The target is a DinB-like domain-containing protein from a Vulcanimicrobiota bacterium, possibly just one domain of it. The site is mostly helical, with an adjoining loop and short strand, and the binder is an antibody Fv. All structures and outcomes here are computed, with each effect judged from a predicted interface rather than measured.

Target sequence: MSAARARARRYGLRVVFADLGDWAACELLAEYDARNREIRVNRRVAGSLRGTELRRFVDLAVAHELYHHREAIGEVRRLEKRSEREAAADAFALTVVALQ

Starting antibody: VH: QVQLVQSGAEVKKPGASVKVSCKASGYTLIFSNFSWVRQAPGQGIEWMGWIPRFIGKTNYAQKVQGRVTMTTDRSTSTAYMDLRSLRSDDTAVYYCARWLLKTGKDDDDDYNKVVWGQGTTVTVSS VL: DVVMTQSPLSLPVTLGQPASISCRSSQSLLSSYGNNFLNWFQQRPGQSPRRLIYKASNRDSGVPDRFSGSGSGTDFTLKISRVEAEDVGFYYCMQNLQKQWTFGGGTKVEIK

Here is the predicted structure of the unmutated complex.
Amino acid sequence: MSAARARARRYGLRVVFADLGDWAACELLAEYDARNREIRVNRRVAGSLRGTELRRFVDLAVAHELYHHREAIGEVRRLEKRSEREAAADAFALTVVALQ
Amino acid sequence: QVQLVQSGAEVKKPGASVKVSCKASGYTLIFSNFSWVRQAPGQGIEWMGWIPRFIGKTNYAQKVQGRVTMTTDRSTSTAYMDLRSLRSDDTAVYYCARWLLKTGKDDDDDYNKVVWGQGTTVTVSS
Amino acid sequence: DVVMTQSPLSLPVTLGQPASISCRSSQSLLSSYGNNFLNWFQQRPGQSPRRLIYKASNRDSGVPDRFSGSGSGTDFTLKISRVEAEDVGFYYCMQNLQKQWTFGGGTKVEIK
Repeated sequence: MSAARARARRYGLRVVFADLGDWAACELLAEYDARNREIRVNRRVAGSLRGTELRRFVDLAVAHELYHHREAIGEVRRLEKRSEREAAADAFALTVVALQ
Repeated sequence: QVQLVQSGAEVKKPGASVKVSCKASGYTLIFSNFSWVRQAPGQGIEWMGWIPRFIGKTNYAQKVQGRVTMTTDRSTSTAYMDLRSLRSDDTAVYYCARWLLKTGKDDDDDYNKVVWGQGTTVTVSS
Repeated sequence: DVVMTQSPLSLPVTLGQPASISCRSSQSLLSSYGNNFLNWFQQRPGQSPRRLIYKASNRDSGVPDRFSGSGSGTDFTLKISRVEAEDVGFYYCMQNLQKQWTFGGGTKVEIK
């Protein structure tokens, strides 16, 4: 189990692979569902990757969505602009992956 | 916020190579790619390929497959397009663009924008 | 490759009047999930392209609401409800359903 998925489990989140639609045309790569306490990774994107690229995608995607869970539970402050929130989620994801 | 600044104009002879750079300033999200297009004088837009910043595989237009290499330098936030074995019909303005691949269900304010560089004129003549 | 055909190639318009540009693709751009992967770009004289519409009908951020896109499958339309002087330039449709992205040949919009 990757470090990102292990972190998500410690927060009580499931990580599942689901078909979230076409990805090459700016479709959804992953999503966080606070109500069902789950992170969904787009199976179509994962299915197009192999080996190290697949592991890197899954780790970055899960860590990114985990950051949004941390926003939702008040562990980190929710910034006003979406672009700032996404940048913070990306920064967190890169930190998580780098520590592996 | 994000700006793409391309390298300057180039004049080349047939058979040479050209390497155009595209530097992103400001934050570029990890789930994005750089696309390259070109536009010959008086002509429409032709897609050349795209390269992901972190995730996925590079895809080249069939017309230039084998002559083009697209790379990125993550430490400088710069994308490169190297076109080899130049011909006179490669004379064009070359543009880079950042295309954002989406994560999450948040609104699509600044997040979904396609951002373009200013263009780089490449002239190939004898 | 998916061939994208625009009409008209040249579109002289009167300020304040509507304008309409057609785009036809050689293959359906409707994905299995119900999305039409058709984009519209604007290129003003001497400028870089700008995306106006994605997924056939969604305006990009900052695009005026006088621009609208419609259509599905193989037939698509860009409409400008009231043309303004700043709308002069070229308009291109583009498909990104297939990995080999392709553009239409363009439509020149000019004030008559």

Numbering runs sequentially along each chain, not by an antibody scheme. Antibody residues are marked heavy or light; all others belong to the target. The starting design is the first lead.

Heavy Tyr27 packs on Ala87 and hydrogen-bonds to Asp90, heavy Phe54 grazes Arg56 and Leu94, and heavy Tyr111 rests on Arg82 and Glu86. What do heavy p.Tyr27Leu, p.Phe54Asn and p.Tyr111Glu do together?

Prediction: The candidate ranks lower. Heavy Leu27 packs on Ser83 and Ala87 but has no hydroxyl for Asp90, while the other two new residues make little or no contact. Any of these losses could be responsible.

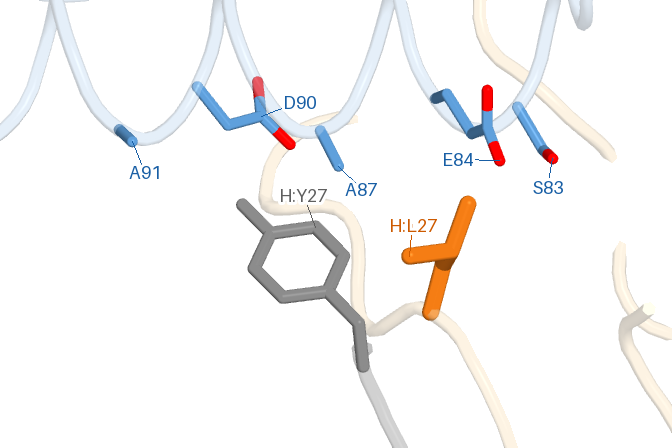
Heavy p.Tyr27Leu near Ser83, Ala87 and Asp90, with the old side chain gray, the new one orange and target residues blue. Each close-up shows one of several predicted models, with close polar atoms joined by dashes; the text counts only contacts that most of the models share.

Heavy Leu29 touches Glu86, and heavy Leu101 packs on Trp23, Cys26 and Leu29. How does a candidate with heavy p.Leu29Phe and p.Leu101Pro fare?

Prediction: The pair is predicted to be very damaging. The antibody cannot be placed with confidence, so contacts offer no explanation. Proline may distort CDR-H3, but its effect is not isolated.

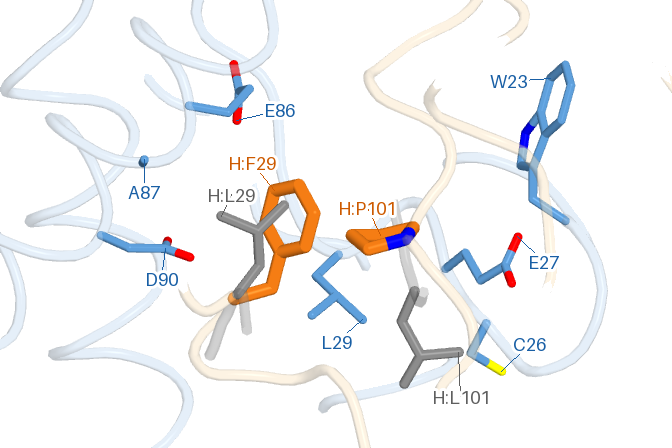
Heavy p.Leu29Phe and p.Leu101Pro with Trp23, Cys26, Leu29 and Glu86.

Near heavy Leu101 and its hydrophobic patch, heavy Thr103 hydrogen-bonds to His64 and Glu86. The backbone of heavy Asp106 bonds to Arg82, and light Ser31 bonds to Asp22. What follows from heavy p.Leu101Gln, p.Thr103Asn and p.Asp106Tyr with light p.Ser31Ala?

Prediction: The modelled interaction gets weaker. The antibody shifts, heavy Gln101 keeps only Trp23, and heavy Asn103 bonds to Glu31 and Arg82 instead. Heavy Tyr106 and light Ala31 contribute little. The new bonds apparently cannot replace the original packing and pairing.

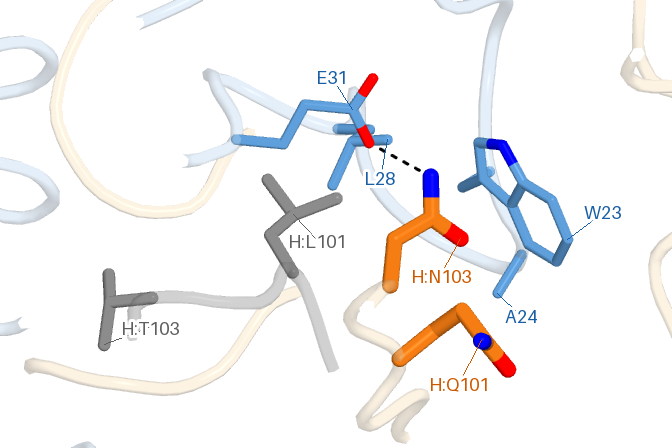
Heavy p.Thr103Asn and p.Leu101Gln near Trp23, Leu28 and Glu31, with the old binder laid onto the new pose.

Suppose heavy p.Thr103Gln, at the His64 and Glu86 contact, is paired with light p.Asn96Val, where asparagine packs on Ala25. What happens?

Prediction: These mutations are predicted to weaken binding. Heavy Gln103 finds no stable partner, light Val96 only brushes Ala25, and the shifted antibody loses the backbone bond between heavy Lys102 and Leu29. Threonine's short reach may suit this spot.

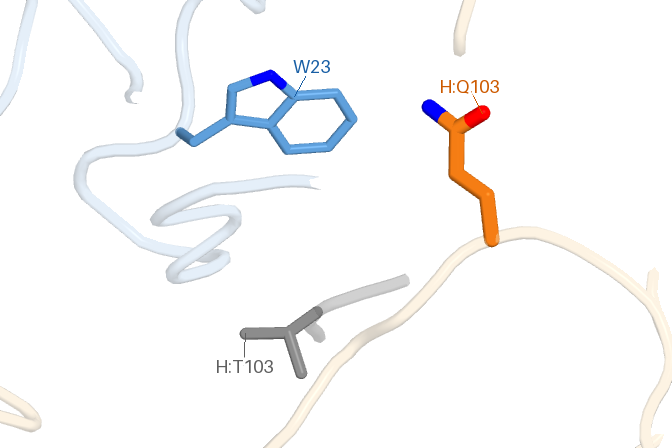
Heavy p.Thr103Gln and Trp23, with the old binder laid onto the new pose.

What does heavy p.Leu29Tyr do alone, where leucine packs only on Glu86?

Prediction: It is predicted to be helpful, and this candidate becomes the current lead. The ring lies on Glu86 and Ala87, and the tyrosine hydrogen-bonds to the Ser83 backbone. Wider packing with a polar anchor probably explains the gain, although contacts also rearrange around CDR-H3.

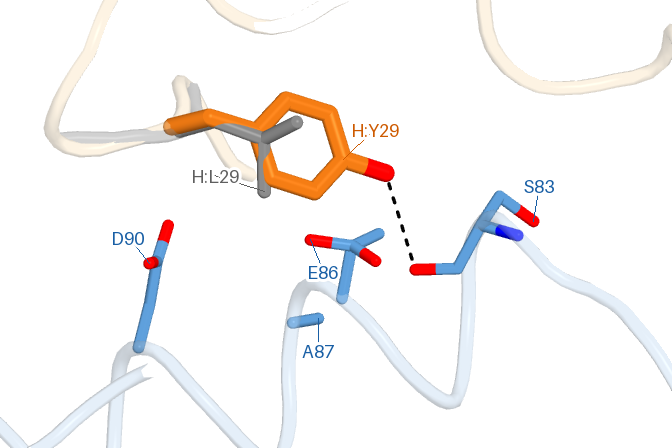
Heavy p.Leu29Tyr beside Ser83, Glu86 and Ala87.

In the current lead, heavy Phe31 sits against Leu29, Phe57, Leu60 and Ala61, and heavy Thr103 makes only glancing contacts. Heavy Tyr111 covers Arg82, Ser83 and Glu86, and light Phe37 covers Ala25 and Glu27. What about heavy p.Phe31Val, p.Thr103Glu and p.Tyr111Arg with light p.Phe37Val?

Prediction: This ranks far lower. The antibody moves, heavy Val31 meets Leu94 instead, and the other three hardly reach the target. Removing three rings at once probably leaves too little packing to hold the pose.

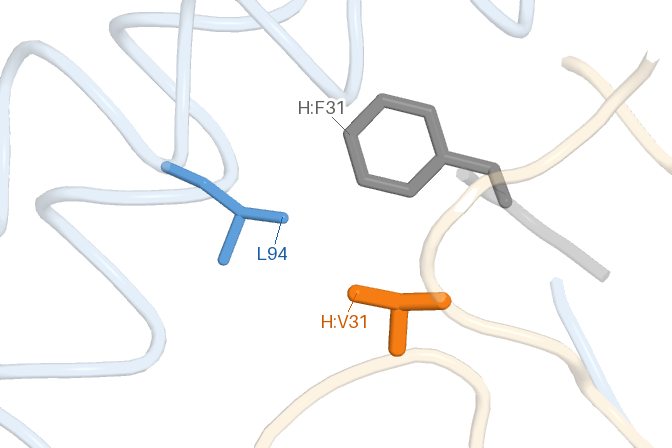
Heavy p.Phe31Val and Leu94, with the old binder laid onto the new pose.

How does light p.Phe37Trp alone affect that position over Ala25 and Glu27?

Prediction: It is predicted to be harmless, with no clear gain, and is not adopted. Tryptophan covers the same two residues, so its extra size seems to add little.

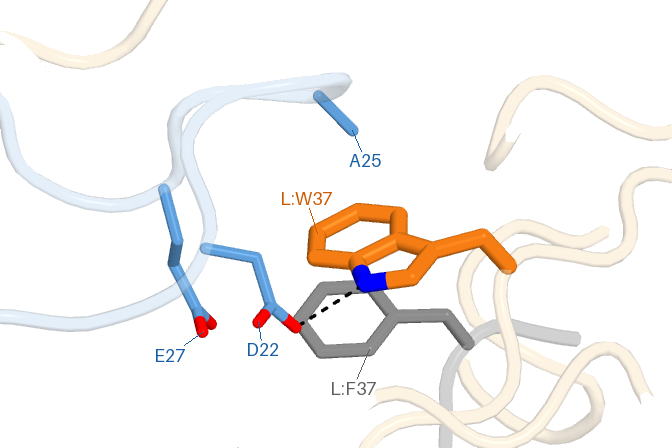
Light p.Phe37Trp beside Asp22, Ala25 and Glu27.

Heavy Pro52 grazes Trp23, heavy Arg53 has no steady partner, heavy Tyr111 lies along Arg82, Ser83 and Glu86, and light Asn96 skims Ala24 to Cys26. What comes of heavy p.Pro52Leu, p.Arg53Trp and p.Tyr111Phe with light p.Asn96Ser?

Prediction: The modelled interaction gets stronger, and all four enter the current lead. Heavy Leu52 packs on Trp23, light Ser96 on Ala25, and the unchanged heavy Phe54 settles onto Arg56 and Leu60. Heavy Phe111 keeps its contacts without a hydroxyl, while heavy Trp53 gains none. Better CDR-H2 packing is a plausible cause.

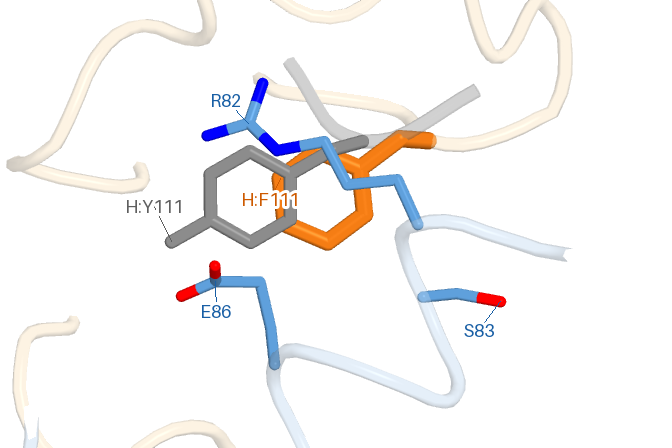
Heavy p.Tyr111Phe against Arg82, Ser83 and Glu86.

Heavy Tyr29 and heavy Phe111 both touch Ser83 and Glu86, whereas heavy Asp110 has no lasting contact. What is the effect of heavy p.Tyr29Asp, p.Asp110Gly and p.Phe111Arg?

Prediction: The set is predicted to be harmful. Heavy Asp29 puts negative charge near Asp90, heavy Arg111 retains only Ser83, and heavy Gly110 touches nothing steadily. Repulsion and lost ring packing may both contribute.

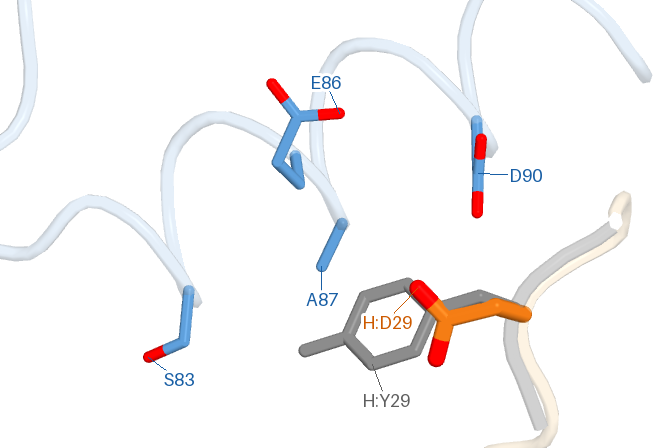
Heavy p.Tyr29Asp near Ser83, Glu86, Ala87 and Asp90.

Light Tyr33 packs along Asp19 to Gly21 and hydrogen-bonds to Asp19, light Phe37 lies on Ala25 and Glu27, and light Lys99 lacks a partner. How do light p.Tyr33Leu, p.Phe37Trp and p.Lys99Phe compare?

Prediction: They are predicted to strengthen binding and are carried forward. Light Leu33 keeps Leu20 and Gly21, light Trp37 adds a bond to Glu27, and light Phe99 packs on Trp23 and Ala24. Since the tryptophan was neutral alone, the new phenylalanine contact is an attractive but unproven explanation.

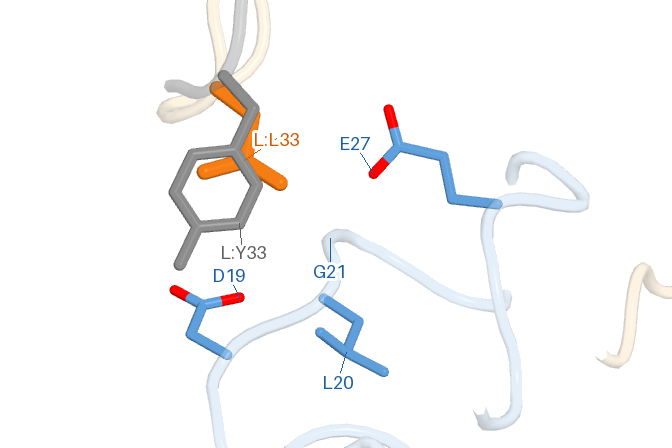
Light p.Tyr33Leu beside Asp19, Leu20 and Gly21.

Light Ser32 now bonds to Arg44, light Trp37 holds Ala25 and Glu27, and light Leu97 packs on Asp22. Where do light p.Ser32Asn, p.Trp37Tyr and p.Leu97Tyr leave the design?

Prediction: It ranks below the current lead. Light Tyr37 adds contacts with Asp22, but light Asn32 and light Tyr97 make only faint ones. Their losses, along with two lost CDR-L3 bonds to the Ala24 and Ala25 backbone, may outweigh that addition.

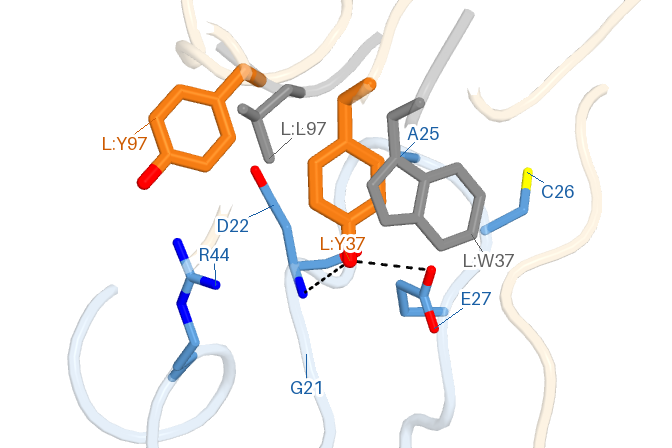
Light p.Trp37Tyr and p.Leu97Tyr near Asp22, Ala25, Glu27 and Arg44.

Heavy Lys105 only just reaches Leu28 and Glu31, and light Leu97 still touches Asp22. What do heavy p.Lys105Arg and light p.Leu97Ile bring?

Prediction: The pair is predicted to be advantageous and joins the current lead. Heavy Arg105 packs on Leu28 and forms a salt bridge with Glu31. Light Ile97 makes little contact and the same two CDR-L3 bonds disappear, so arginine's long, charged side chain is the likelier contributor.

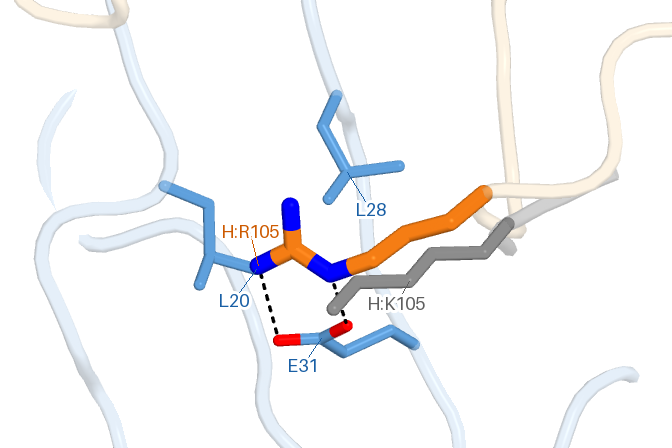
Heavy p.Lys105Arg with Leu28 and Glu31.

Heavy Leu101 packs on Cys26 and Leu29. Light Ser31 bonds to Glu27, the backbone of light Ser32 bonds to Asp22, and light Leu33 touches Leu20, Gly21 and Glu27. What about heavy p.Leu101Ile with light p.Ser31Thr, p.Ser32Asp and p.Leu33Phe?

Prediction: Binding is predicted to weaken. Heavy Ile101 keeps both partners and light Asp32 forms a salt bridge with Arg44, but light Thr31 and light Phe33 both lose Glu27. That acidic residue may matter more than the new bridge.

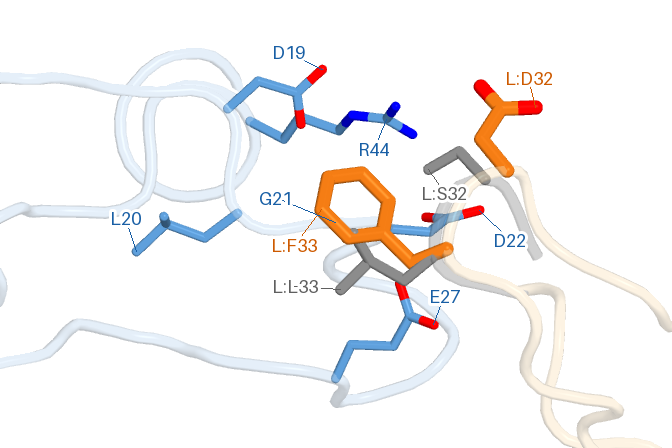
Light p.Leu33Phe and p.Ser32Asp near Asp19, Leu20, Gly21 and Arg44.

Heavy Tyr29 bonds to Ser83, and heavy Ile30 packs on Leu60, Asp90 and Leu94 while its backbone bonds to Asp90. Heavy Leu101 meets Cys26 and Leu29, and light Phe99 meets Trp23 and Ala24. How do heavy p.Tyr29Leu, p.Ile30Pro and p.Leu101Phe with light p.Phe99Ile fare?

Prediction: The modelled interaction gets much weaker. Heavy Phe101 gains Trp23 as light Ile99 loses it, and heavy Leu29 gives up the Ser83 bond. Heavy Pro30 still packs but has no backbone NH for Asp90, which also loses its bond to heavy Tyr27. Undoing these CDR-H1 bonds is probably costly.

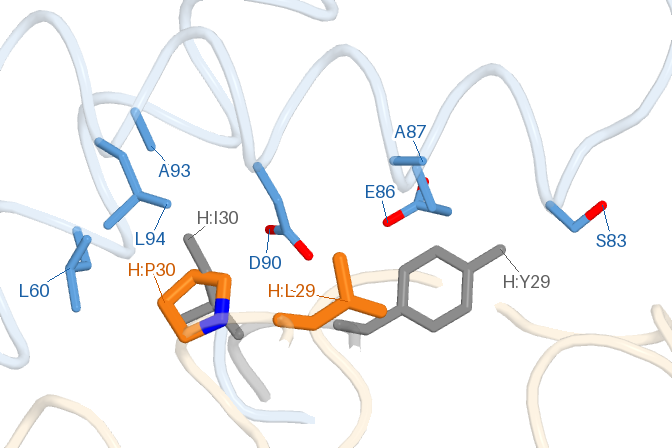
Heavy p.Ile30Pro and p.Tyr29Leu near Leu60, Ser83, Asp90 and Leu94.

Heavy Lys102 packs on Leu28 and pairs backbone to backbone with Leu29, while heavy Gly104 skims Leu28, Ala30, Glu65 and Arg82. What do heavy p.Lys102Gln and p.Gly104Lys do?

Prediction: They are predicted to be harmful. Heavy Gln102 preserves those contacts, but heavy Lys104 presses on Arg82 close to Arg85, suggesting charge repulsion.

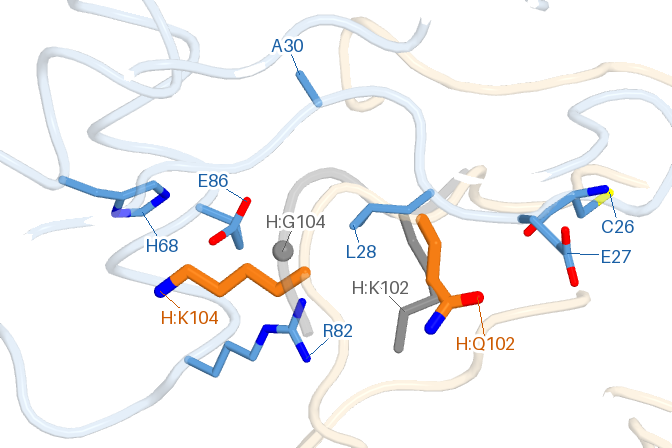
Heavy p.Lys102Gln and p.Gly104Lys near Glu27, Leu28, Ala30 and Arg82.

What if heavy p.Lys102Gln and p.Gly104Lys come with heavy p.Ile30Ser, replacing the isoleucine against Leu60, Asp90 and Leu94?

Prediction: The trio is predicted to be tolerated, about level with the current lead, which stays. Heavy Lys104 still faces arginines. Heavy Ser30 gives up the packing but keeps the backbone bond to Asp90 and adds one from its side chain, which may offset the other mutations' cost.

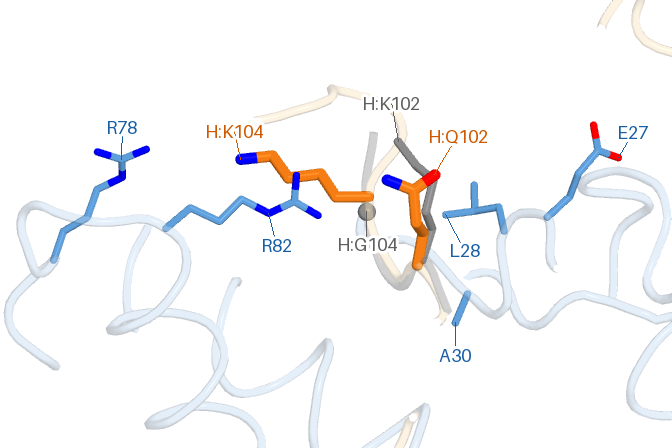
Heavy p.Lys102Gln and p.Gly104Lys near Leu28, Arg78 and Arg82.

The best design ranks far above the start and has a confidently predicted interface. It carries heavy p.Leu29Tyr, p.Pro52Leu, p.Arg53Trp, p.Lys105Arg and p.Tyr111Phe, with light p.Tyr33Leu, p.Phe37Trp, p.Asn96Ser, p.Leu97Ile and p.Lys99Phe.

Final antibody: VH: QVQLVQSGAEVKKPGASVKVSCKASGYTYIFSNFSWVRQAPGQGIEWMGWILWFIGKTNYAQKVQGRVTMTTDRSTSTAYMDLRSLRSDDTAVYYCARWLLKTGRDDDDDFNKVVWGQGTTVTVSS VL: DVVMTQSPLSLPVTLGQPASISCRSSQSLLSSLGNNWLNWFQQRPGQSPRRLIYKASNRDSGVPDRFSGSGSGTDFTLKISRVEAEDVGFYYCMQSIQFQWTFGGGTKVEIK

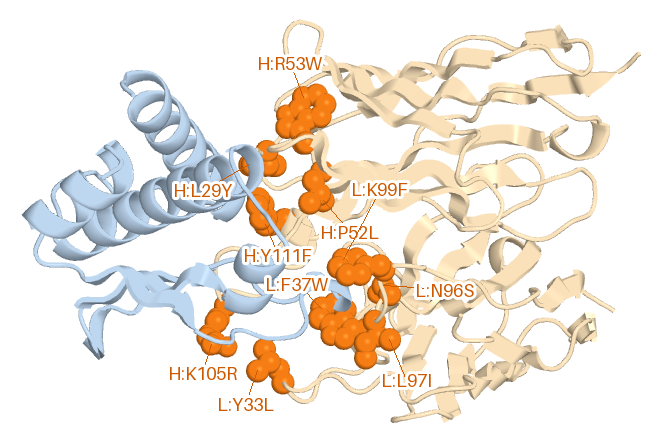
The final complex, with the target pale blue, the binder pale orange and side chains that differ from the start as orange spheres.

The predictions favor tyrosines at heavy 27 and 29, bonding to Asp90 and the Ser83 backbone, and a backbone NH at heavy 30 for Asp90. They favor hydrophobic packing from heavy Phe31 and Leu101 around Leu29, from heavy Leu52 and light Phe99 on Trp23, and from a ring at heavy 111 along Arg82 to Glu86. Polar support comes from heavy Thr103 at His64 and Glu86, heavy Arg105 at Glu31 and light Ser31 at Glu27, beside an aromatic at light 37.

They disfavor candidates with proline at heavy 30 or 101, longer side chains at heavy 103, negative charge at heavy 29, positive charge at heavy 104, or several contact rings removed together. Of these preferences, the gain from heavy Tyr29 is the most directly supported, because most other mutations were tried only in groups.